Biochemist: Which surface of the target, a DUF2591 domain-containing protein from Nitrosomonadaceae, does this antibody Fv cover? Here are the sequences, numbered sequentially along each chain.

Target: MKVSELKDELLDYWVAKASDIAEVHVVDSNCLVNGSRWKPSVDWAQGGPIIEREGINLSHSLEPGSEHCTAYMRSGRHRQKGLTPLIAAMRCYVDFKFGDAVTD

Starting design: VH: QVQLVQSGAEVRKPGASVTVSCKTSGYTFTHYQIVWVRQAPGQGLEWMGVINRNPDNNYFAQKFKGRVTLTRDTSTSTVFMELSSLRSDDTAIYYCARKKPLRYGKSLIEAYVFWGQGTLVTVSS VL: DIVMTQSPLSLPVTPGEAASISCRSSQSLLSEYGYSFLDWYLQKPGQSPQLLIYLVSNRFTGVPHRFSGSGSGTEFTLKISRVEAEDVGVYYCMQSLKLPTFGQGTKVEIK

Predicted complex (target, then binder):
């Protein structure tokens, strides 16, 4: 699966994997880390620390009807887009750890 | 197909160290953690620890902290488990294992589906 | 660490009879949303462990329907409706809510 296509609970799942979290599951479309809610792609309290720690860069475009947030790391070597800054950043983080595709 | 193939049986004296290898194939090595589980003769399974991409995030059961070192060689897709300061009660079969994400409706549950064949380590004087 | 306690530790059965294995955890295995993270493994003689049941009650691919799991929170049960010779081995429960831990194992034998 392309990282650019990850969304919702699957994006959150792979962010947990990228963070070396040992116990992650998805139950009824809800990602859980050690039994607790994990939603870094929508919750700034969870995604923000990742952005800060990893040095994820964000930029915005005013283009209508597109994924207008861009995130990049390592001088643009890892670049992803999203409908929100958190989605773009979390995709970029997964790309940084695993490359532009993940398999299960 | 995912495969985990372990190195052969080892014999050591108390106080020595041993290294068991786990060569992986059939998946992208850096995308999944490998865990180590052991089983002493006539005893149950004990979860030992997990190797992560960042070695600072490696995680161990309290019983094994300070004696287990987990390393990897990405170029050969191989994980290494070193157990130091061996005692006779470290005699066991050592397994490497990997989780598989199992789809169930709107759920994705990880369970230990892939196991190595086991490596017998015997510690005797 | 979460301690897992199985009973019985040894379970001789006559072929065709039912078997029941109990597993208790020192802490609740319930997550947010009410799911308990408890799996069952079978280790046949001379083999590596194999996954039998995950998330309390879901049979892994290829596991016969005579195996069923139930329970929630701290108490869980594995049932084999009609034991066959191929079911001999040691059964382990394992929790995956936090750092994984196994029960002591239940040795099932044909008598």
């Amino acid at each position: 699966m392309k990282v650019s296509e990850l969304k919702d609970e699957l994006l959150d799942y792979w962010v947990a994997k990228a963070s070396d979290i040992a116990e992650v599951h998805v139950v009824d479309s809800n990602c859980l880390v050690n039994g607790s809610r994990w939603k870094p792609s929508v919750d700034w309290a969870q995604g923000g620390p990742i952005i800060e720690r990893e040095g994820i860069n964000l930029s915005h475009s005013l283009e209508p009807g597109s994924e207008h947030c861009t995130a990049y790391m390592r001088s643009g070597r890892h670049r992803q887009k999203g409908l929100t800054p958190l989605i773009a950043a979390m995709r970029c983080y997964v790309d940084f750890k695993f490359g532009d595709a993940v398999t299960d | 197909q995912v495969q985990l193939v372990q190195s052969g049986a080892e014999v050591r004296k108390p106080g020595a160290s041993v290294t068991v290898s786990c060569k992986t194939s059939g998946y992208t090595f850096t995308h999944y953690q490998i865990v180590w589980v052991r089983q002493a003769p006539g005893q149950g399974l004990e979860w030992m620890g997990v190797i992560n991409r960042n070695p600072d995030n490696n995680y161990f059961a309290q019983k094994f902290k300070g004696r287990v070192t987990l390393t990897r060689d990405t170029s050969t897709s191989t994980v290494f488990m070193e157990l130091s300061s061996l005692r006779s009660d470290d005699t066991a079969i050592y397994y490497c294992a990997r989780k598989k994400p199992l789809r169930y409706g709107k759920s994705l549950i990880e369970a230990y589906v892939f196991w190595g064949q086991g490596t017998l380590v015997t510690v005797s004087s | 660490d979460i301690v897992m306690t199985q009973s019985p530790l040894s379970l001789p059965v006559t072929p065709g009879e039912a078997a029941s294995i109990s597993c208790r955890s020192s802490q609740s295995l319930l997550s947010e949303y009410g799911y308990s993270f408890l799996d069952w493994y079978l280790q046949k003689p001379g083999q590596s462990p194999q996954l039998l049941i995950y998330l309390v009650s879901n049979r892994f691919t290829g596991v016969p329907h005579r195996f069923s799991g139930s329970g929630s929170g701290t108490e869980f049960t594995l049932k084999i409706s009609r034991v066959e010779a191929e079911d001999v081995g040691v059964y382990y429960c394992m929790q995956s809510l936090k750092l994984p831990t196994f029960g002591q194992g239940t040795k099932v034998e044909i008598k």

Structural biologist: It covers the target's Val24–Val27 strand, the surrounding loops and nearby helical residues. All structures and binding effects here are computed, not measured.

Biochemist: Taking that design as the reference, do we lose affinity with VH p.Tyr32Glu and p.Lys99Arg?

Structural biologist: Yes, predicted affinity falls. In CDR-H1, Tyr32 hydrogen-bonds to the target's Thr103 backbone and rests against its Asp104, while glutamate makes no lasting contact. In CDR-H3, arginine preserves lysine's bonds to target Ala22 and Glu23. Placing an acid near Asp104 may be the cost.

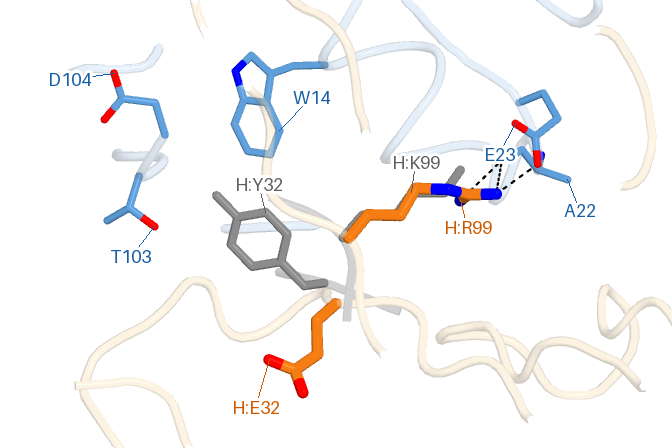
VH p.Lys99Arg and p.Tyr32Glu near target Ala22, Glu23, Thr103 and Asp104, with old side chains gray, new ones orange and target residues blue. Each close-up shows one of several predicted models, with close polar atoms joined by dashes; the text counts only contacts that most of the models share.

Biochemist: Is VH p.Leu108Arg with VL p.Ser31His an improvement or a regression?

Structural biologist: A predicted regression. In CDR-H3, arginine retains leucine's packing against target Tyr13 and Val26 and adds a salt bridge to target Asp104. In CDR-L1, histidine touches target Leu32 instead of Gly35. Charge may suit the hydrophobic site poorly, though either mutation could be responsible.

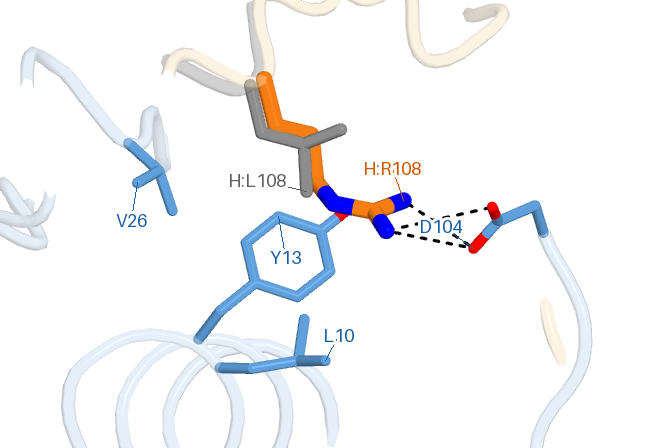
VH p.Leu108Arg with target Leu10, Tyr13, Val26 and Asp104.

Biochemist: Which way does affinity move with VH p.Leu108Gly and VL p.Tyr35Phe?

Structural biologist: Sharply downward, by prediction. Glycine keeps the backbone bond to target Val26 but has no side chain to pack there or against Tyr13. Phenylalanine in CDR-L1 lacks the hydroxyl that bonds to target Asp28. Both losses plausibly matter.

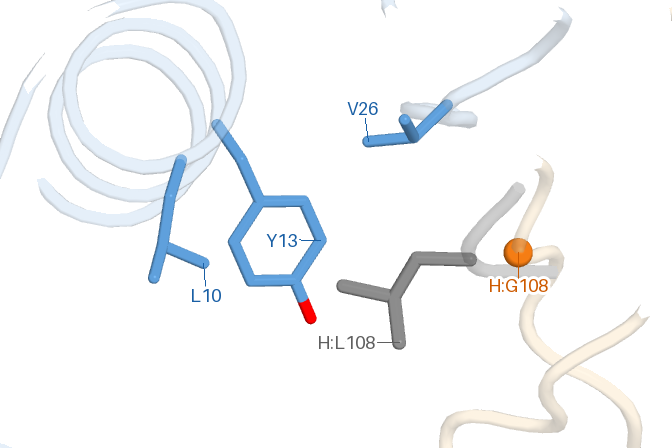
VH p.Leu108Gly with target Leu10, Tyr13 and Val26.

Biochemist: Would you expect VH p.Ser107Ala to help engage the target?

Structural biologist: No, it should hinder engagement. Alanine still touches target Val27 but loses serine's hydrogen bond to the Asp28 backbone. Neighbouring VH Lys106 also loses its backbone bond to target Ser29, suggesting that the hydroxyl steadies CDR-H3.

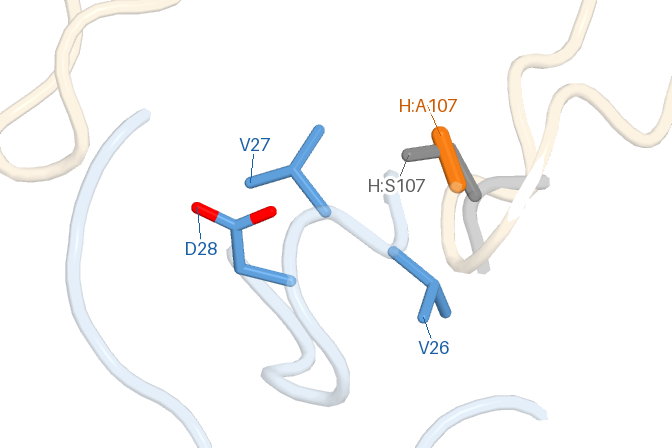
VH p.Ser107Ala with target Val26, Val27 and Asp28.

Biochemist: Would VL p.Ser31Phe and p.Tyr33Asp disrupt binding?

Structural biologist: Yes, modelled binding weakens. Tyr33 in CDR-L1 lies against target Asn30, Leu32 and Arg37, and the shorter, charged aspartate holds none of them. Phenylalanine reaches Leu32 and Arg37, but intervening VL Glu32 loses its hydrogen bonds to the target backbone.

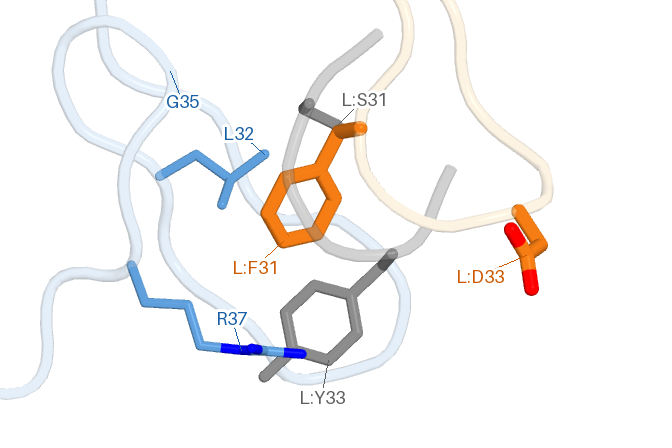
VL p.Tyr33Asp and p.Ser31Phe with target Leu32, Gly35 and Arg37, the old binder overlaid on the new pose.

Biochemist: Does VH p.Leu108Ile cost affinity?

Structural biologist: No, we gain predicted affinity, and this becomes the reference. Isoleucine keeps the same contacts with target Tyr13 and Val26, and VH Pro101 now meets target Asp104. Branching nearer the backbone may fit better, although the contacts alone don't establish that.

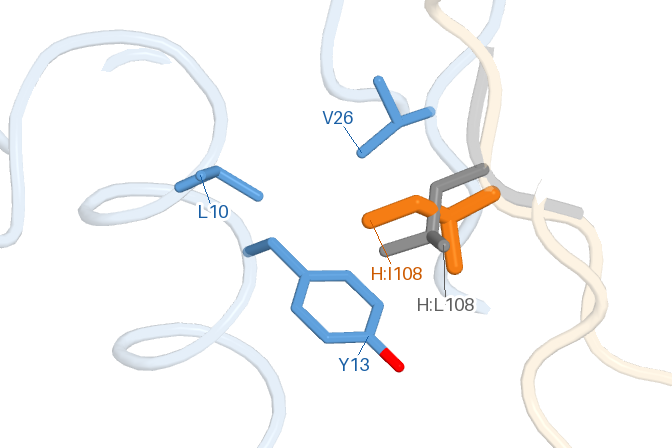
VH p.Leu108Ile with target Leu10, Tyr13 and Val26.

Biochemist: Is VH p.Ser107Tyr with VL p.Tyr33Thr a step forward or back?

Structural biologist: Neither; it is predicted to perform on par, so the reference stands. Tyrosine, like serine, hydrogen-bonds to target Asp28, and threonine preserves the packing against target Asn30 and Leu32. Each apparently covers its predecessor's main role.

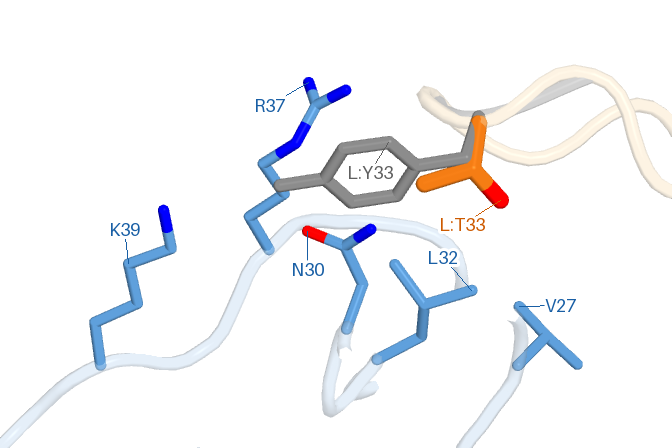
VL p.Tyr33Thr with target Val27, Asn30, Leu32, Arg37 and Lys39.

Biochemist: Where does affinity go with VH p.Tyr104Arg and VL p.Pro100Ser?

Structural biologist: Upward in the model, and both enter the reference. In CDR-L3, proline merely rests against target Glu23, whereas serine hydrogen-bonds to it, a natural match for a carboxylate. Neither residue at VH 104 makes steady target contact, though an indirect contribution remains possible.

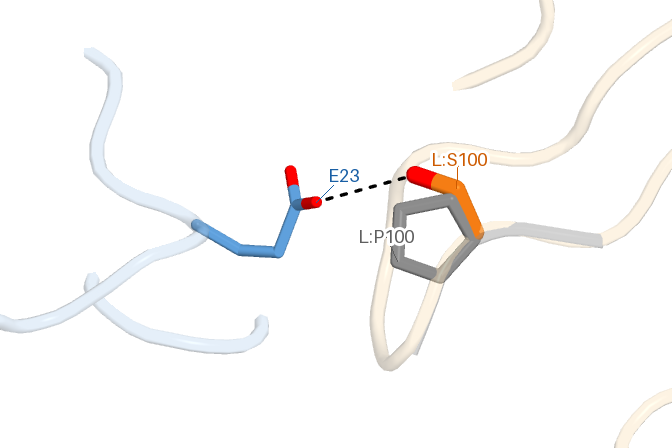
VL p.Pro100Ser with target Glu23.

Biochemist: Should VH p.Ile109Ser and VL p.Phe37Trp help engagement?

Structural biologist: No, they should hinder it greatly. In CDR-H3, isoleucine packs against target His25, which serine only grazes. In CDR-L1, tryptophan gives up phenylalanine's contact with target Val27 while reaching Glu23, Asn34 and Gly35. Its extra reach may come with a poorer fit.

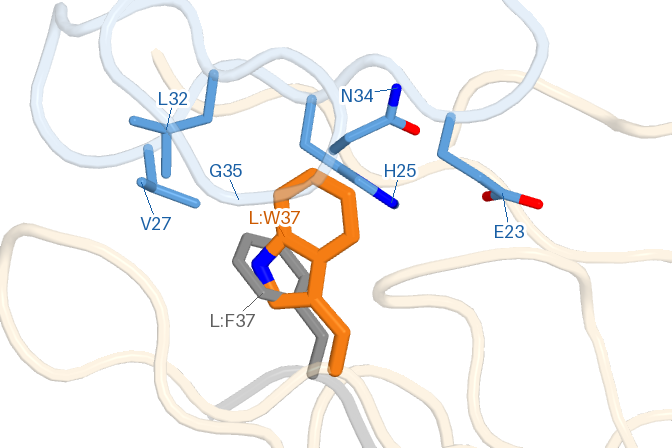
VL p.Phe37Trp with target Glu23, His25, Val27, Leu32, Asn34 and Gly35.

Biochemist: Would VH p.Tyr32His and VL p.Ser96Tyr disturb binding?

Structural biologist: No, they enhance predicted binding, and both join the reference. In CDR-L3, serine scarcely reaches target Glu23 and His25, while tyrosine packs against both. Histidine forfeits a hydrogen bond to the target's Asp104 backbone, so the added aromatic packing is the likelier benefit.

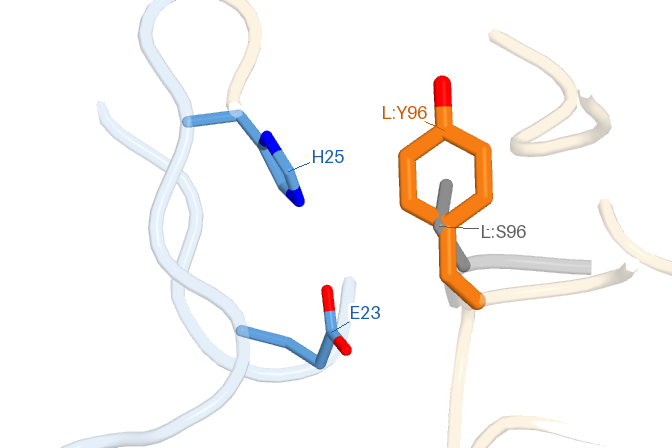
VL p.Ser96Tyr with target Glu23 and His25.

Biochemist: Do we lose affinity with VH p.Ser107Pro and p.Ile109Leu?

Structural biologist: Yes, computed affinity falls steeply. Proline cannot make serine's bond to target Asp28, and leucine, like isoleucine in this reference, only brushes the target strand. Other CDR-H3 bonds to target Ala22, Ser29 and Asp104 vanish, perhaps because proline distorts the loop.

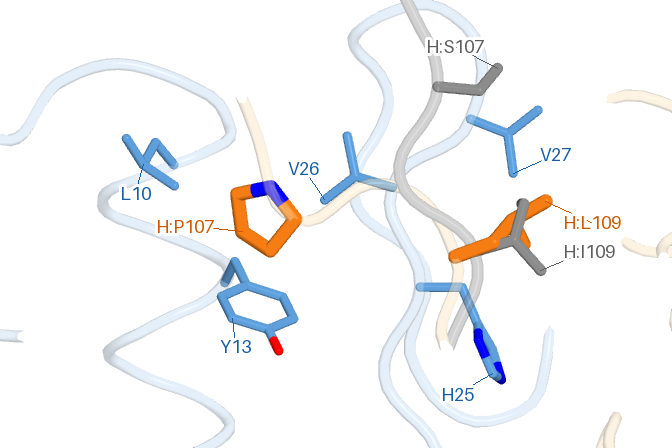
VH p.Ser107Pro and p.Ile109Leu with target Tyr13, His25, Val26 and Val27, the old binder overlaid on the new pose.

Biochemist: Is VH p.Asn52Asp with VL p.Glu32Tyr better or worse?

Structural biologist: Worse, by prediction. In CDR-H2, aspartate replaces a neutral contact with a like charge beside target Asp20. Tyrosine still touches target Arg37 but loses glutamate's salt bridge. Both changes look electrostatically unfavourable, despite a new bridge from VH Arg53 to Asp20.

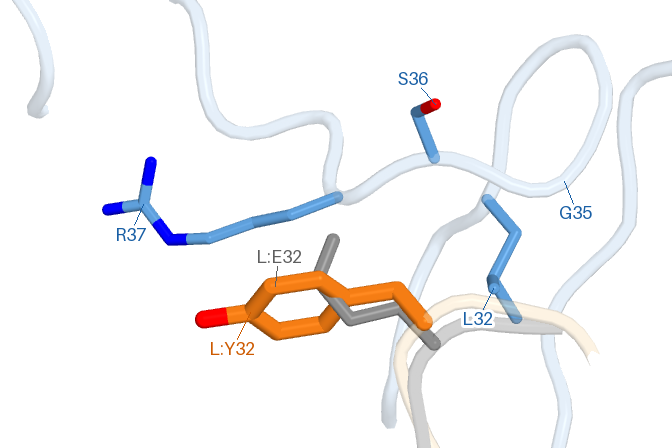
VL p.Glu32Tyr with target Leu32, Gly35, Ser36 and Arg37.

Biochemist: Which direction does affinity take with VH p.Lys106Arg and VL p.Ser31Phe?

Structural biologist: Far downward in the model. Arginine bridges to target Glu9 and bonds to Ser29, but loses lysine's packing and backbone pairing there. Phenylalanine adds contact with target Leu32 and Ser36, yet VL Glu32 again loses its bonds to the target backbone, suggesting that the ring displaces CDR-L1.

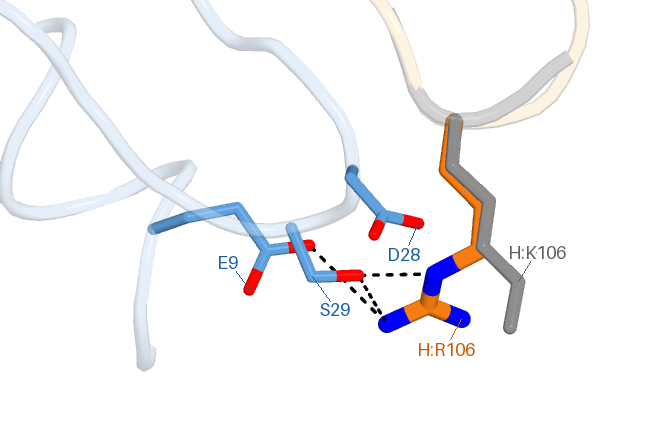
VH p.Lys106Arg with target Glu9, Asp28 and Ser29.

Biochemist: Would you expect VH p.Asn52Lys to help?

Structural biologist: No, predicted engagement seems unaffected, so asparagine stays. Lysine keeps the contact with target Asp20 and adds a hydrogen bond to its backbone, but forms no salt bridge. The extra bonding brings no evident gain.

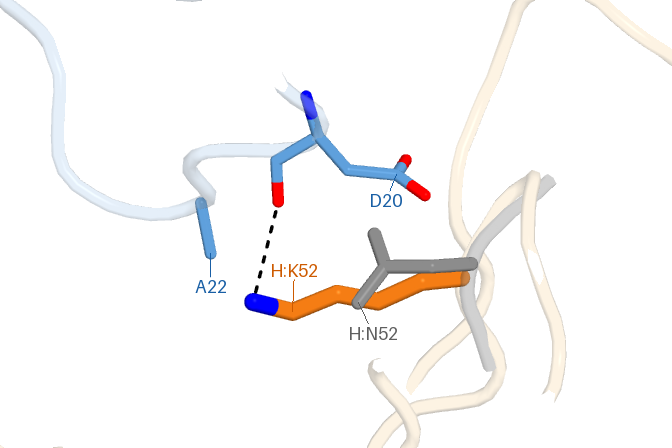
VH p.Asn52Lys with target Asp20 and Ala22.

Biochemist: Would VH p.Ile108Val and VL p.Leu97Ala disrupt binding?

Structural biologist: Yes, predicted binding suffers. Valine still touches target Tyr13 and Val26 but, one carbon smaller, may fill the site less well. In CDR-L3, both leucine and alanine only skim target Asn34. VL Phe37 also slips off target Val27, so the cause is uncertain.

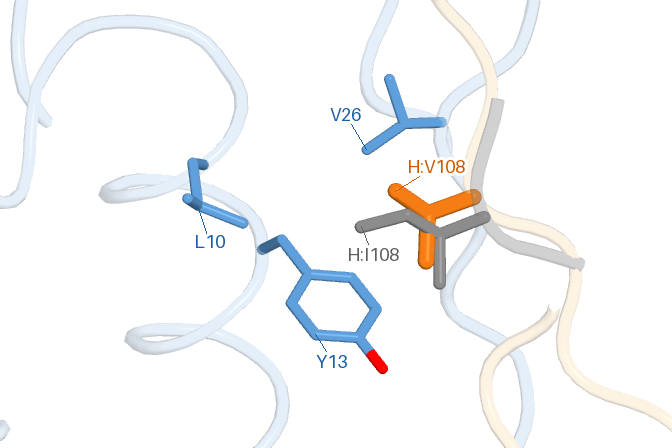
VH p.Ile108Val with target Leu10, Tyr13 and Val26.

Biochemist: Which design comes out best?

Structural biologist: The one carrying VH p.Tyr32His, p.Tyr104Arg and p.Leu108Ile with VL p.Ser96Tyr and p.Pro100Ser. It is predicted to bind far better than the start, with a confidently modelled interface.

Final design: VH: QVQLVQSGAEVRKPGASVTVSCKTSGYTFTHHQIVWVRQAPGQGLEWMGVINRNPDNNYFAQKFKGRVTLTRDTSTSTVFMELSSLRSDDTAIYYCARKKPLRRGKSIIEAYVFWGQGTLVTVSS VL: DIVMTQSPLSLPVTPGEAASISCRSSQSLLSEYGYSFLDWYLQKPGQSPQLLIYLVSNRFTGVPHRFSGSGSGTEFTLKISRVEAEDVGVYYCMQYLKLSTFGQGTKVEIK

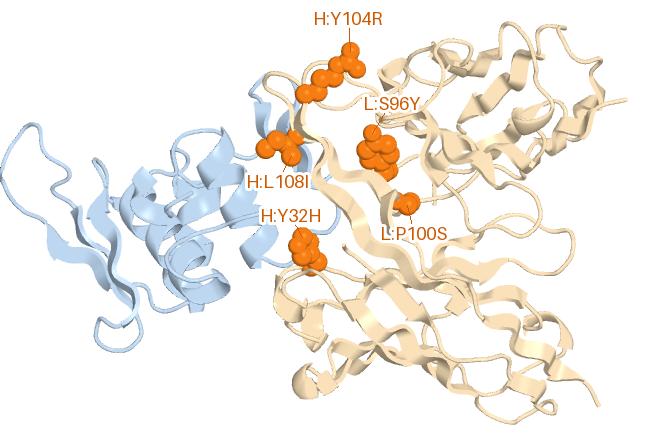
The final complex, with the target pale blue, the binder pale orange and side chains differing from the start as orange spheres.

Biochemist: What does this target want from a binder?

Structural biologist: The predictions favor CDR-H3 paired along the target strand, with isoleucine at VH 108 against Tyr13 and Val26 and a hydroxyl at VH 107 for Asp28. They favor VL Tyr96 over target Glu23 and His25, with VL Ser100 bonding to Glu23, though each arrives alongside another mutation. Charge pairs persist from VH Lys99, Arg103 and Glu110 to target Glu23, Asp104 and Lys17, respectively, and from VL Glu32 to target Arg37.

Mostly from paired mutations, the predictions argue against small or charged residues at VH 108, proline at VH 107, added bulk at VL 31 or 37, aspartate at VL 33, and acids facing target Asp20 or Asp104. New contacts rarely seem to repay lost backbone pairing.